Designing a nanobody against a PqqD family peptide chaperone

How can one binder suit a site where charged side chains lie close to oily ones? Charges favor water or an opposite charge, exposed backbone needs hydrogen-bond partners, and hydrophobic surfaces favor a close-fitting cover. The target posing this problem is an HPr-rel-A system PqqD family peptide chaperone from Burkholderiales, possibly a single domain of it.

Target sequence: MNRWQLTPGHDLRLRFWGESCVLHHRASNETHRLAAGAGQLLEHLRDAGPQTSEQLAAQFDDLAPHEAEALLEQLRPLLLVERCP

Starting nanobody: EVQLQESGGGLVQAGGSLRLSCAASGRTSSIALIGWFRQAPGKEREFVAEIGWRGGDTYYADSVKGRFTISRDNAKNTVYLQMNSLKPEDTAVYYCAAMGSFGPSYTYWGQGTQVTVSS

The predicted pose of the binder on its target:
Amino acid sequence: MNRWQLTPGHDLRLRFWGESCVLHHRASNETHRLAAGAGQLLEHLRDAGPQTSEQLAAQFDDLAPHEAEALLEQLRPLLLVERCP
Amino acid sequence: EVQLQESGGGLVQAGGSLRLSCAASGRTSSIALIGWFRQAPGKEREFVAEIGWRGGDTYYADSVKGRFTISRDNAKNTVYLQMNSLKPEDTAVYYCAAMGSFGPSYTYWGQGTQVTVSS
Repeated sequence: MNRWQLTPGHDLRLRFWGESCVLHHRASNETHRLAAGAGQLLEHLRDAGPQTSEQLAAQFDDLAPHEAEALLEQLRPLLLVERCP
Repeated sequence: EVQLQESGGGLVQAGGSLRLSCAASGRTSSIALIGWFRQAPGKEREFVAEIGWRGGDTYYADSVKGRFTISRDNAKNTVYLQMNSLKPEDTAVYYCAAMGSFGPSYTYWGQGTQVTVSS
């Protein structure tokens, strides 16, 4: 199965601010400003563990599996998420 | 799809004011954040200000804090940038941009409007 997970060492610090989310990725020592929905998706991965794009899409209104896959691919270069081995 | 249309740019003397407008159309329910970037000749595009599409929370670059104010009119699907105490270094093409509800980045962009501040 094509599952996604937070990059190992996922000590993410998330702060929600209206429609935005600020996160600090401890492993990379980088700070990112995202839409709140992206932060909520990362929070779900932190809490639930590895998930497929279909499982993630089921958790959020107005998010199709292919949209979830596309969003995760955008997060992968930021070292926030990865595909499971 | 989201379309963004800027207006209000122009030539103004240092110390003056301008108000930029950004009208959003299309699938605007998918917007979470909307804001302004600027790009001076030979420089990288830089963040100026942003506002939540539904909420009122704002965020400003340090270089414009206290001089620029971002606001929105929900009835008109329009966001404004009030620029006061303008300086020659504020000269740039100003772009409206929007981030979708799950976006990790700004993906919708306007065509840009020129702001020129003369000394």

Every structure and every verdict on binding here comes from computation, not experiment. Residues are numbered sequentially along each chain, not by an antibody scheme. All changes are in the nanobody, and each trial is made from and compared with the best design so far, initially the starting sequence.

1. In the nanobody, Glu50 forms a salt bridge with the target's Arg33, Tyr59 packs against that arginine, and Pro104 rests on the target's Gln74 and Leu75. Is predicted binding enhanced by E50S, Y59L and P104K together? No, it is greatly diminished, and the changes are dropped. No reliable pose emerges. Losing a charge pair and an aromatic contact, or bringing lysine near leucines, could each be responsible.

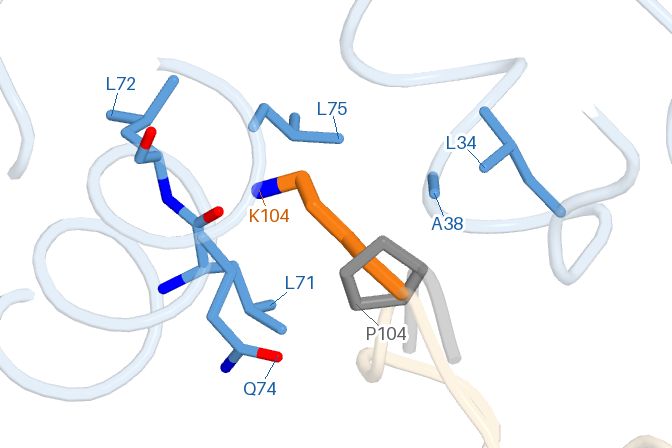
P104K, laid onto the earlier design's pose near target Leu71, Gln74 and Leu75, with the old side chain gray, the new one orange and target residues blue. Throughout, dashed lines are the polar contacts of just the one model drawn; a bond that most other predictions lack is treated as absent in the text.

2. Leu33 in CDR1 packs against the target's Glu19 and Ser20. Would the L33S variant be expected to bind less well? Yes, far less well, so leucine stays. The model finds no convincing placement for the nanobody. Serine is probably too small and polar to replace leucine's packing, which may also support the neighboring binding loops.

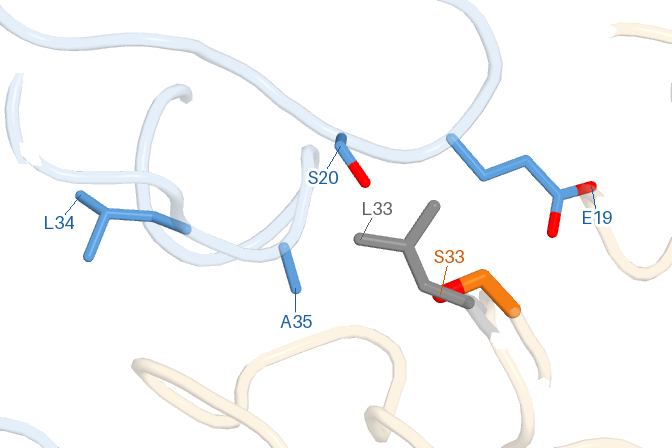
L33S with target Glu19, Ser20, Leu34 and Ala35.

3. Arg27 in CDR1 only grazes the target's Glu67. Would R27G hurt the nanobody's modelled grip? No, binding should hold steady, and the change is not adopted. Glycine makes no lasting contact with the target, suggesting that the arginine adds little in this design.

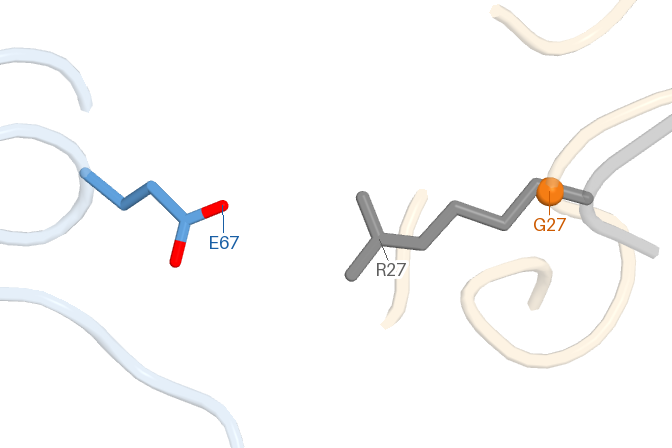
R27G with target Glu67.

4. Gly52 in CDR2 just brushes the target's Glu19, while Ser101 in CDR3 shares a backbone hydrogen bond with the target's Gly37. Would G52Q with S101K count as affinity-maturing? Yes, predicted affinity rises, and both are carried forward. Gln52 hydrogen-bonds to the target's Ser20 and the backbone of Trp17 and Glu19, and packs on Gly18 and Glu19. Lys101 keeps the backbone bond and adds a salt bridge to the target's Asp62. The nanobody's Arg54 also pairs with Glu19, though its Leu33 stops packing there. Both longer side chains find complementary partners, so either may explain the gain.

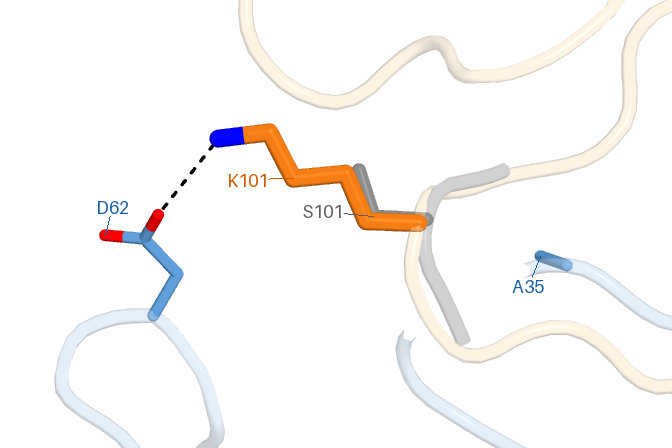
S101K with target Ala35 and Asp62.

5. Arg27 now forms a salt bridge with the target's Glu67. Is computed binding diminished by R27K? No, it is essentially undiminished, and arginine stays. Lysine keeps the positive charge but has no steady target contact. The bridge seems to be worth little, as is common for charge pairs exposed to water.

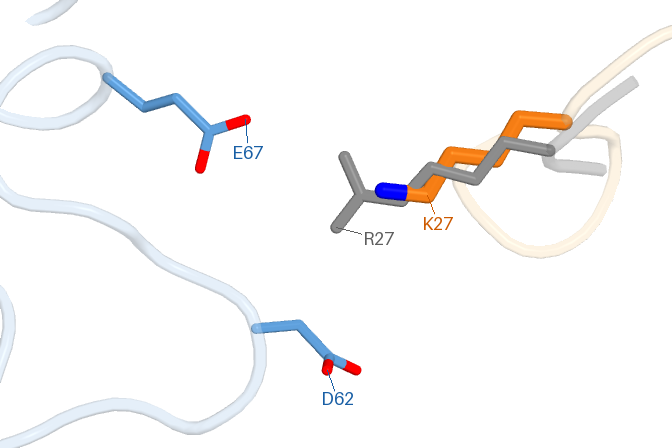
R27K with target Asp62 and Glu67.

6. Phe102 in CDR3 packs on the target's Gly37, Phe60 and Leu63. How does F102L compare in predicted affinity? It falls far short, and phenylalanine is retained. Leucine touches Gly37, Leu63 and Leu71 but misses Phe60, and the nanobody's Pro104 loses its packing on Leu71. Hydrophobicity alone appears insufficient: this spot probably needs the reach and flat face of the ring.

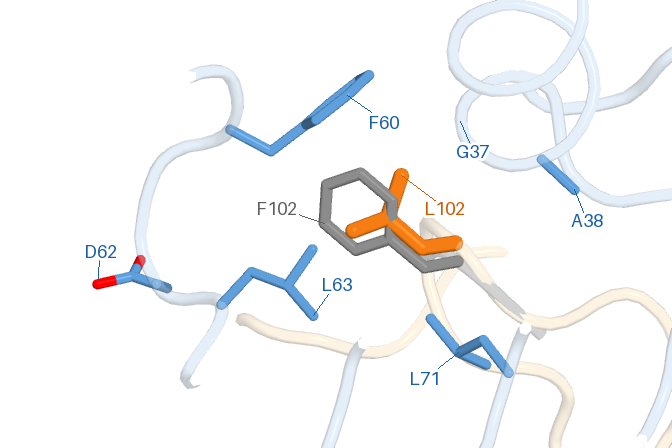
F102L with target Gly37, Phe60, Leu63 and Leu71.

7. Gln52 bonds to the target's stretch from Trp17 to Ser20, and Met99 in CDR3 packs on the target's Leu34 and Ala35. Is modelled binding enhanced by Q52G with M99Q? No, it is sharply diminished, and both are discarded. Gly52 has no stable contact, Gln99 only skims Ala35, and the nanobody's Trp53 and Arg54 lose backbone hydrogen bonds to the target's Glu19. A loosened CDR2 and a polar amide facing nonpolar residues are both plausible causes.

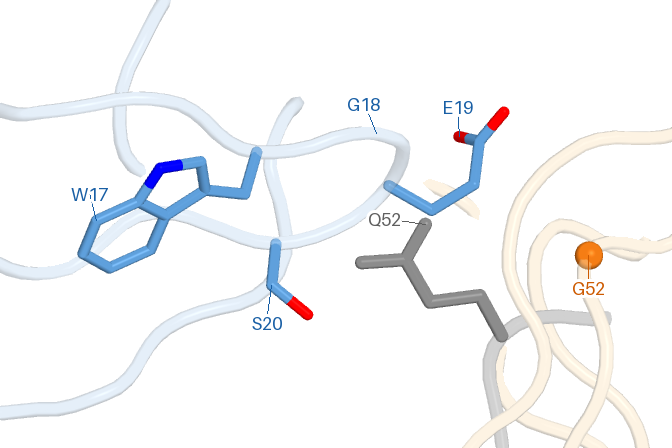
Q52G with target Trp17, Gly18, Glu19 and Ser20.

8. Gly103 in CDR3 hydrogen-bonds, backbone to backbone, with the target's Ala35. Would the G103S variant be predicted to bind less well? No, it should bind better, and it becomes the best design so far. Serine keeps the same bond, while the nanobody's Gly55 loses one to the target's Glu19. The contacts do not explain the gain, though replacing a flexible glycine may steady the loop.

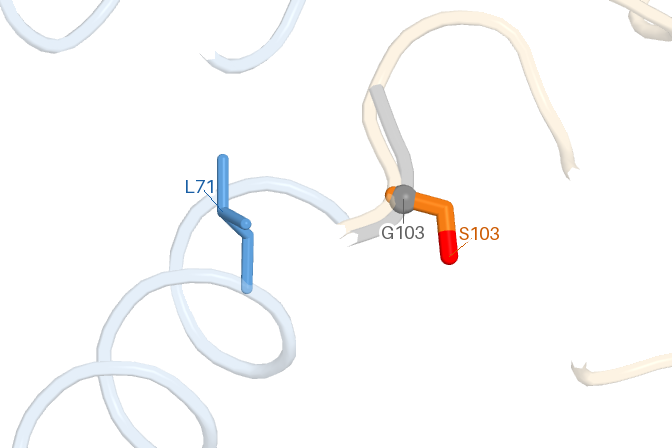
G103S with target Leu71.

9. Pro104 sits against the target's Leu71 and Gln74. Would P104W hurt the computed grip? No, it improves it, and tryptophan goes forward. The large ring packs on the target's Leu23, His32, Leu34, Gln74, Leu75, Leu78 and Leu80, and the residue also hydrogen-bonds with His32. It likely fills a leucine-rich hollow that proline covers only at the edge.

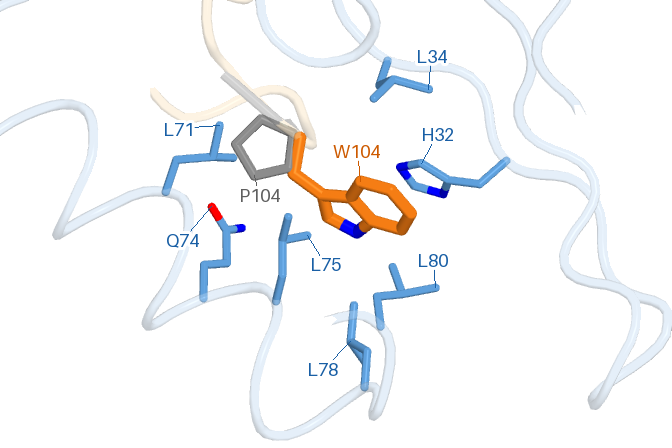
P104W with target His32, Leu34, Gln74, Leu75, Leu78 and Leu80.

10. Ser103 holds the backbone bond to the target's Ala35, Trp104 occupies the leucine-rich hollow, and Ser105 lightly touches the target's Gln74. Would S103H, W104L and S105D together mature affinity? Yes, predicted affinity increases, and all three are kept. His103 preserves the backbone bond, Leu104 packs on the target's Leu34, Leu71, Gln74 and Leu75, and Asp105 has no regular contact. The target's Asp62 gains a salt bridge from the nanobody's Arg27, a hydrogen bond from Ser29 and packing from Lys101, while the nanobody's Leu33, Trp53 and Met99 each give up a contact. The loops may settle more favorably around Asp62, but no single change can take the credit.

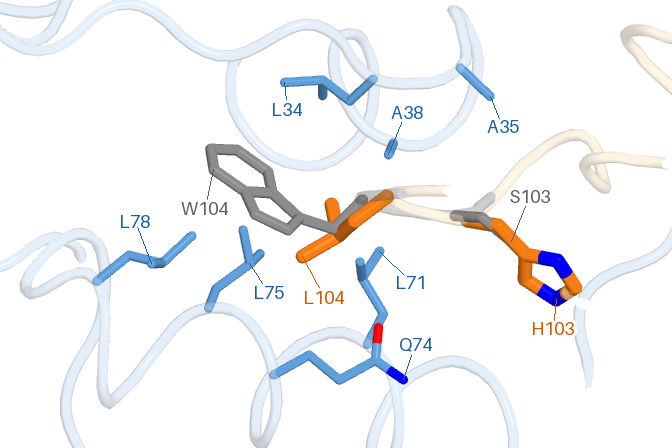
W104L and S103H with target Leu34, Ala35, Leu71, Gln74 and Leu75.

11. Leu33 now makes only glancing contact with the target's Glu19, Ser20 and Arg33. Is predicted binding diminished by L33Y? Yes, severely, so leucine remains. Tyrosine packs on Glu19 and hydrogen-bonds to Ser20, but the nanobody's Gln52 loses its hold on the target's Trp17 and Gly18, and Lys101 stops packing on the target's Asp62. The ring probably crowds its neighbors. Since serine also fares badly, this position seems to need a medium-sized hydrophobic side chain.

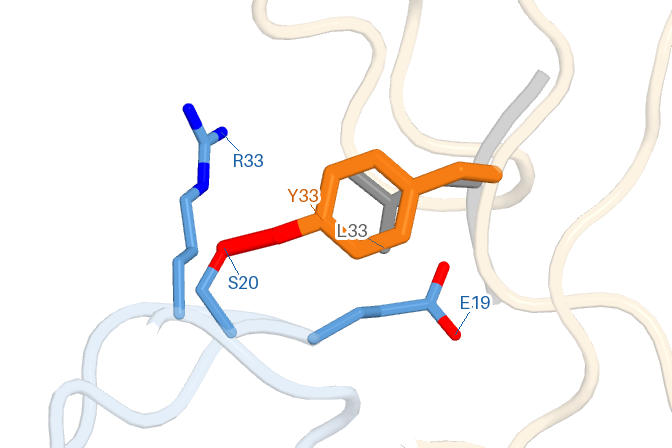
L33Y with target Glu19, Ser20 and Arg33.

12. Leu104 lies against the target's Leu34, Leu71, Gln74 and Leu75. How does L104A measure up in modelled affinity? It falls short and is set aside. Alanine keeps only Gln74, through packing and a backbone hydrogen bond. The nanobody's Trp53, Gly55 and Met99 regain contacts, while its Ser29 and Lys101 lose some with the target's Asp62. A methyl group likely leaves the target's leucines too poorly covered.

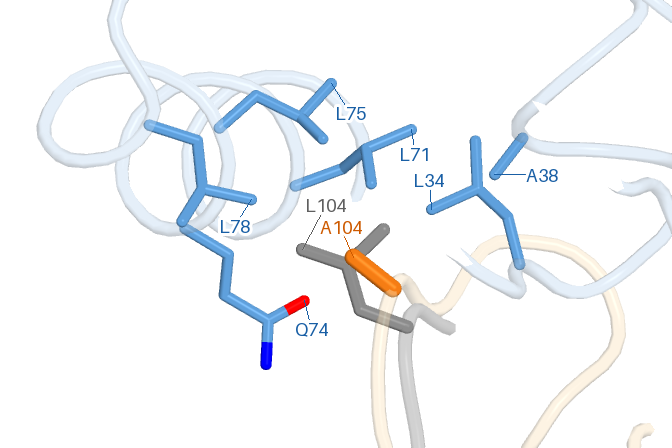
L104A with target Leu34, Leu71, Gln74 and Leu75.

13. Ile31 grazes the target's Glu19, Glu50 pairs with the target's Arg33, and Gly100 brushes the target's Ala35. Do I31V, E50R and G100Q together enhance predicted binding? No, they diminish it greatly, and none is kept. No dependable pose is found. Facing one arginine with another would turn attraction into repulsion, although crowding at position 100 or the shorter side chain at 31 could also contribute.

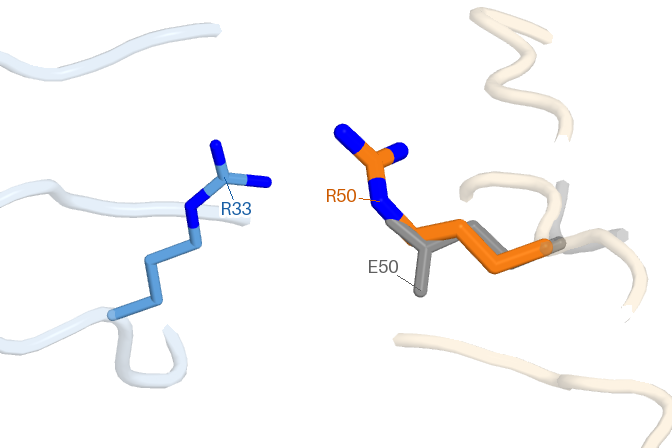
E50R with target Arg33.

14. Ile31 in CDR1 still has only its faint contact with the target's Glu19. Would the I31M variant be expected to bind less well? No, about as well, and isoleucine stays. Methionine is just as marginal a contact, while the nanobody's Ala32 gains packing on Glu19. The position seems peripheral enough to accept this hydrophobic swap.

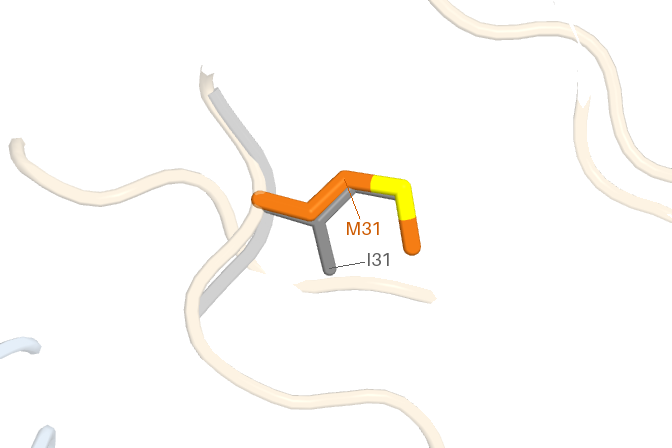
I31M, with no target residue close enough to be drawn.

15. Asp57 in CDR2 has no persistent target contact in the best design so far. Would D57Y hurt the predicted grip? No, binding should be about the same, and aspartate is retained. Tyrosine finds no steady partner either, though the nanobody's Ala32 again packs on the target's Glu19. An aromatic ring apparently offers little without a surface to cover.

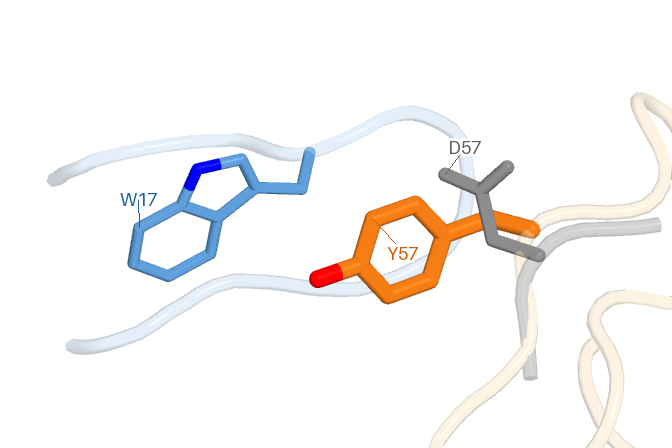
D57Y with target Trp17.

16. Ser29 hydrogen-bonds to the target's Asp62, Ala32 skims the target's Glu19 and Ala35, and Gly100 also skims Ala35. Would S29T, A32G and G100N together be affinity-maturing? No, they erode computed affinity heavily and are rejected. Thr29 loses the hydrogen bond, Gly32 only grazes Glu19, and Asn100 only grazes Ala35, although the nanobody's Leu33 regains packing on Glu19. The lost bond may matter, as may altered loop shapes from adding one glycine and removing another.

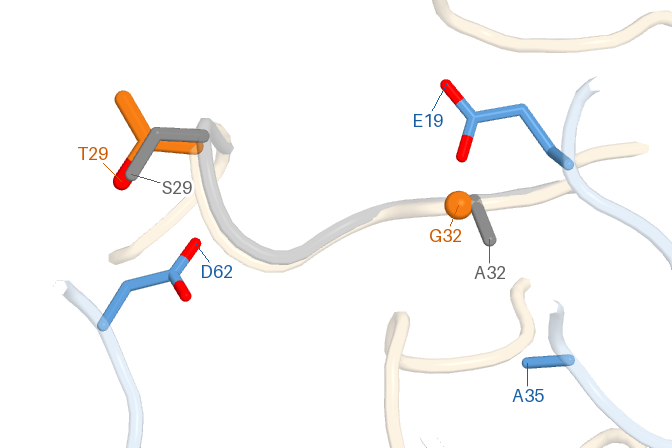
S29T and A32G with target Glu19, Ala35 and Asp62.

The best design overall comes from trial 10 and differs from the start by G52Q, S101K, G103H, P104L and S105D. It is predicted to bind far better than the starting nanobody, with a confidently modelled interface.

Final nanobody: EVQLQESGGGLVQAGGSLRLSCAASGRTSSIALIGWFRQAPGKEREFVAEIQWRGGDTYYADSVKGRFTISRDNAKNTVYLQMNSLKPEDTAVYYCAAMGKFHLDYTYWGQGTQVTVSS

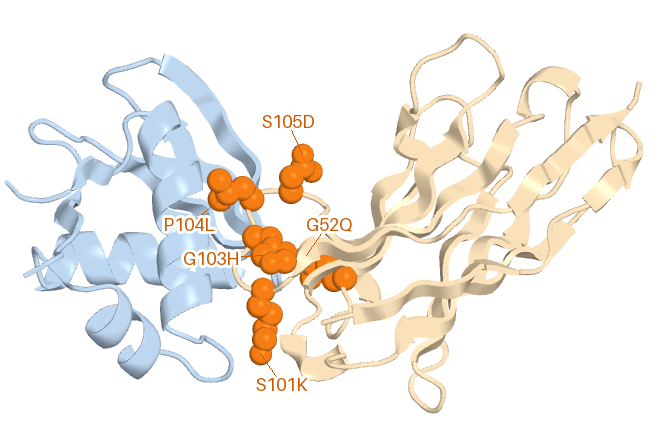
The whole final complex, with the target pale blue, the nanobody pale orange and side chains that differ from the start as orange spheres.

What does this target want from a binder? The predictions favor a CDR3 whose backbone, at positions 101 and 103, bonds to the target's Ala35, Gly37 and Ala38. They favor an aromatic ring at 102 against the target's Phe60 and Leu63, and a substantial hydrophobic side chain at 104, leucine or tryptophan, over the target's Leu34 and Leu75. Position 103 does better with serine than glycine, and accommodates histidine.

Around this core, the favored design matches the target's polar groups: Glu50 meets its Arg33, Lys101 and Ser29 meet its Asp62, and Gln52 and Arg54 hold the loop around its Glu19. This support is less certain, because Arg54 is never varied and the others change only in combination.

The predictions argue against shrinking the side chain at 102, cutting 104 down to alanine, or replacing the nanobody's Leu33 with something much smaller or bulkier. More tentatively, they favor keeping Met99 and Gly100 and keeping positive charge away from the target's Arg33. The single changes tried at 27, 31 and 57 make little predicted difference.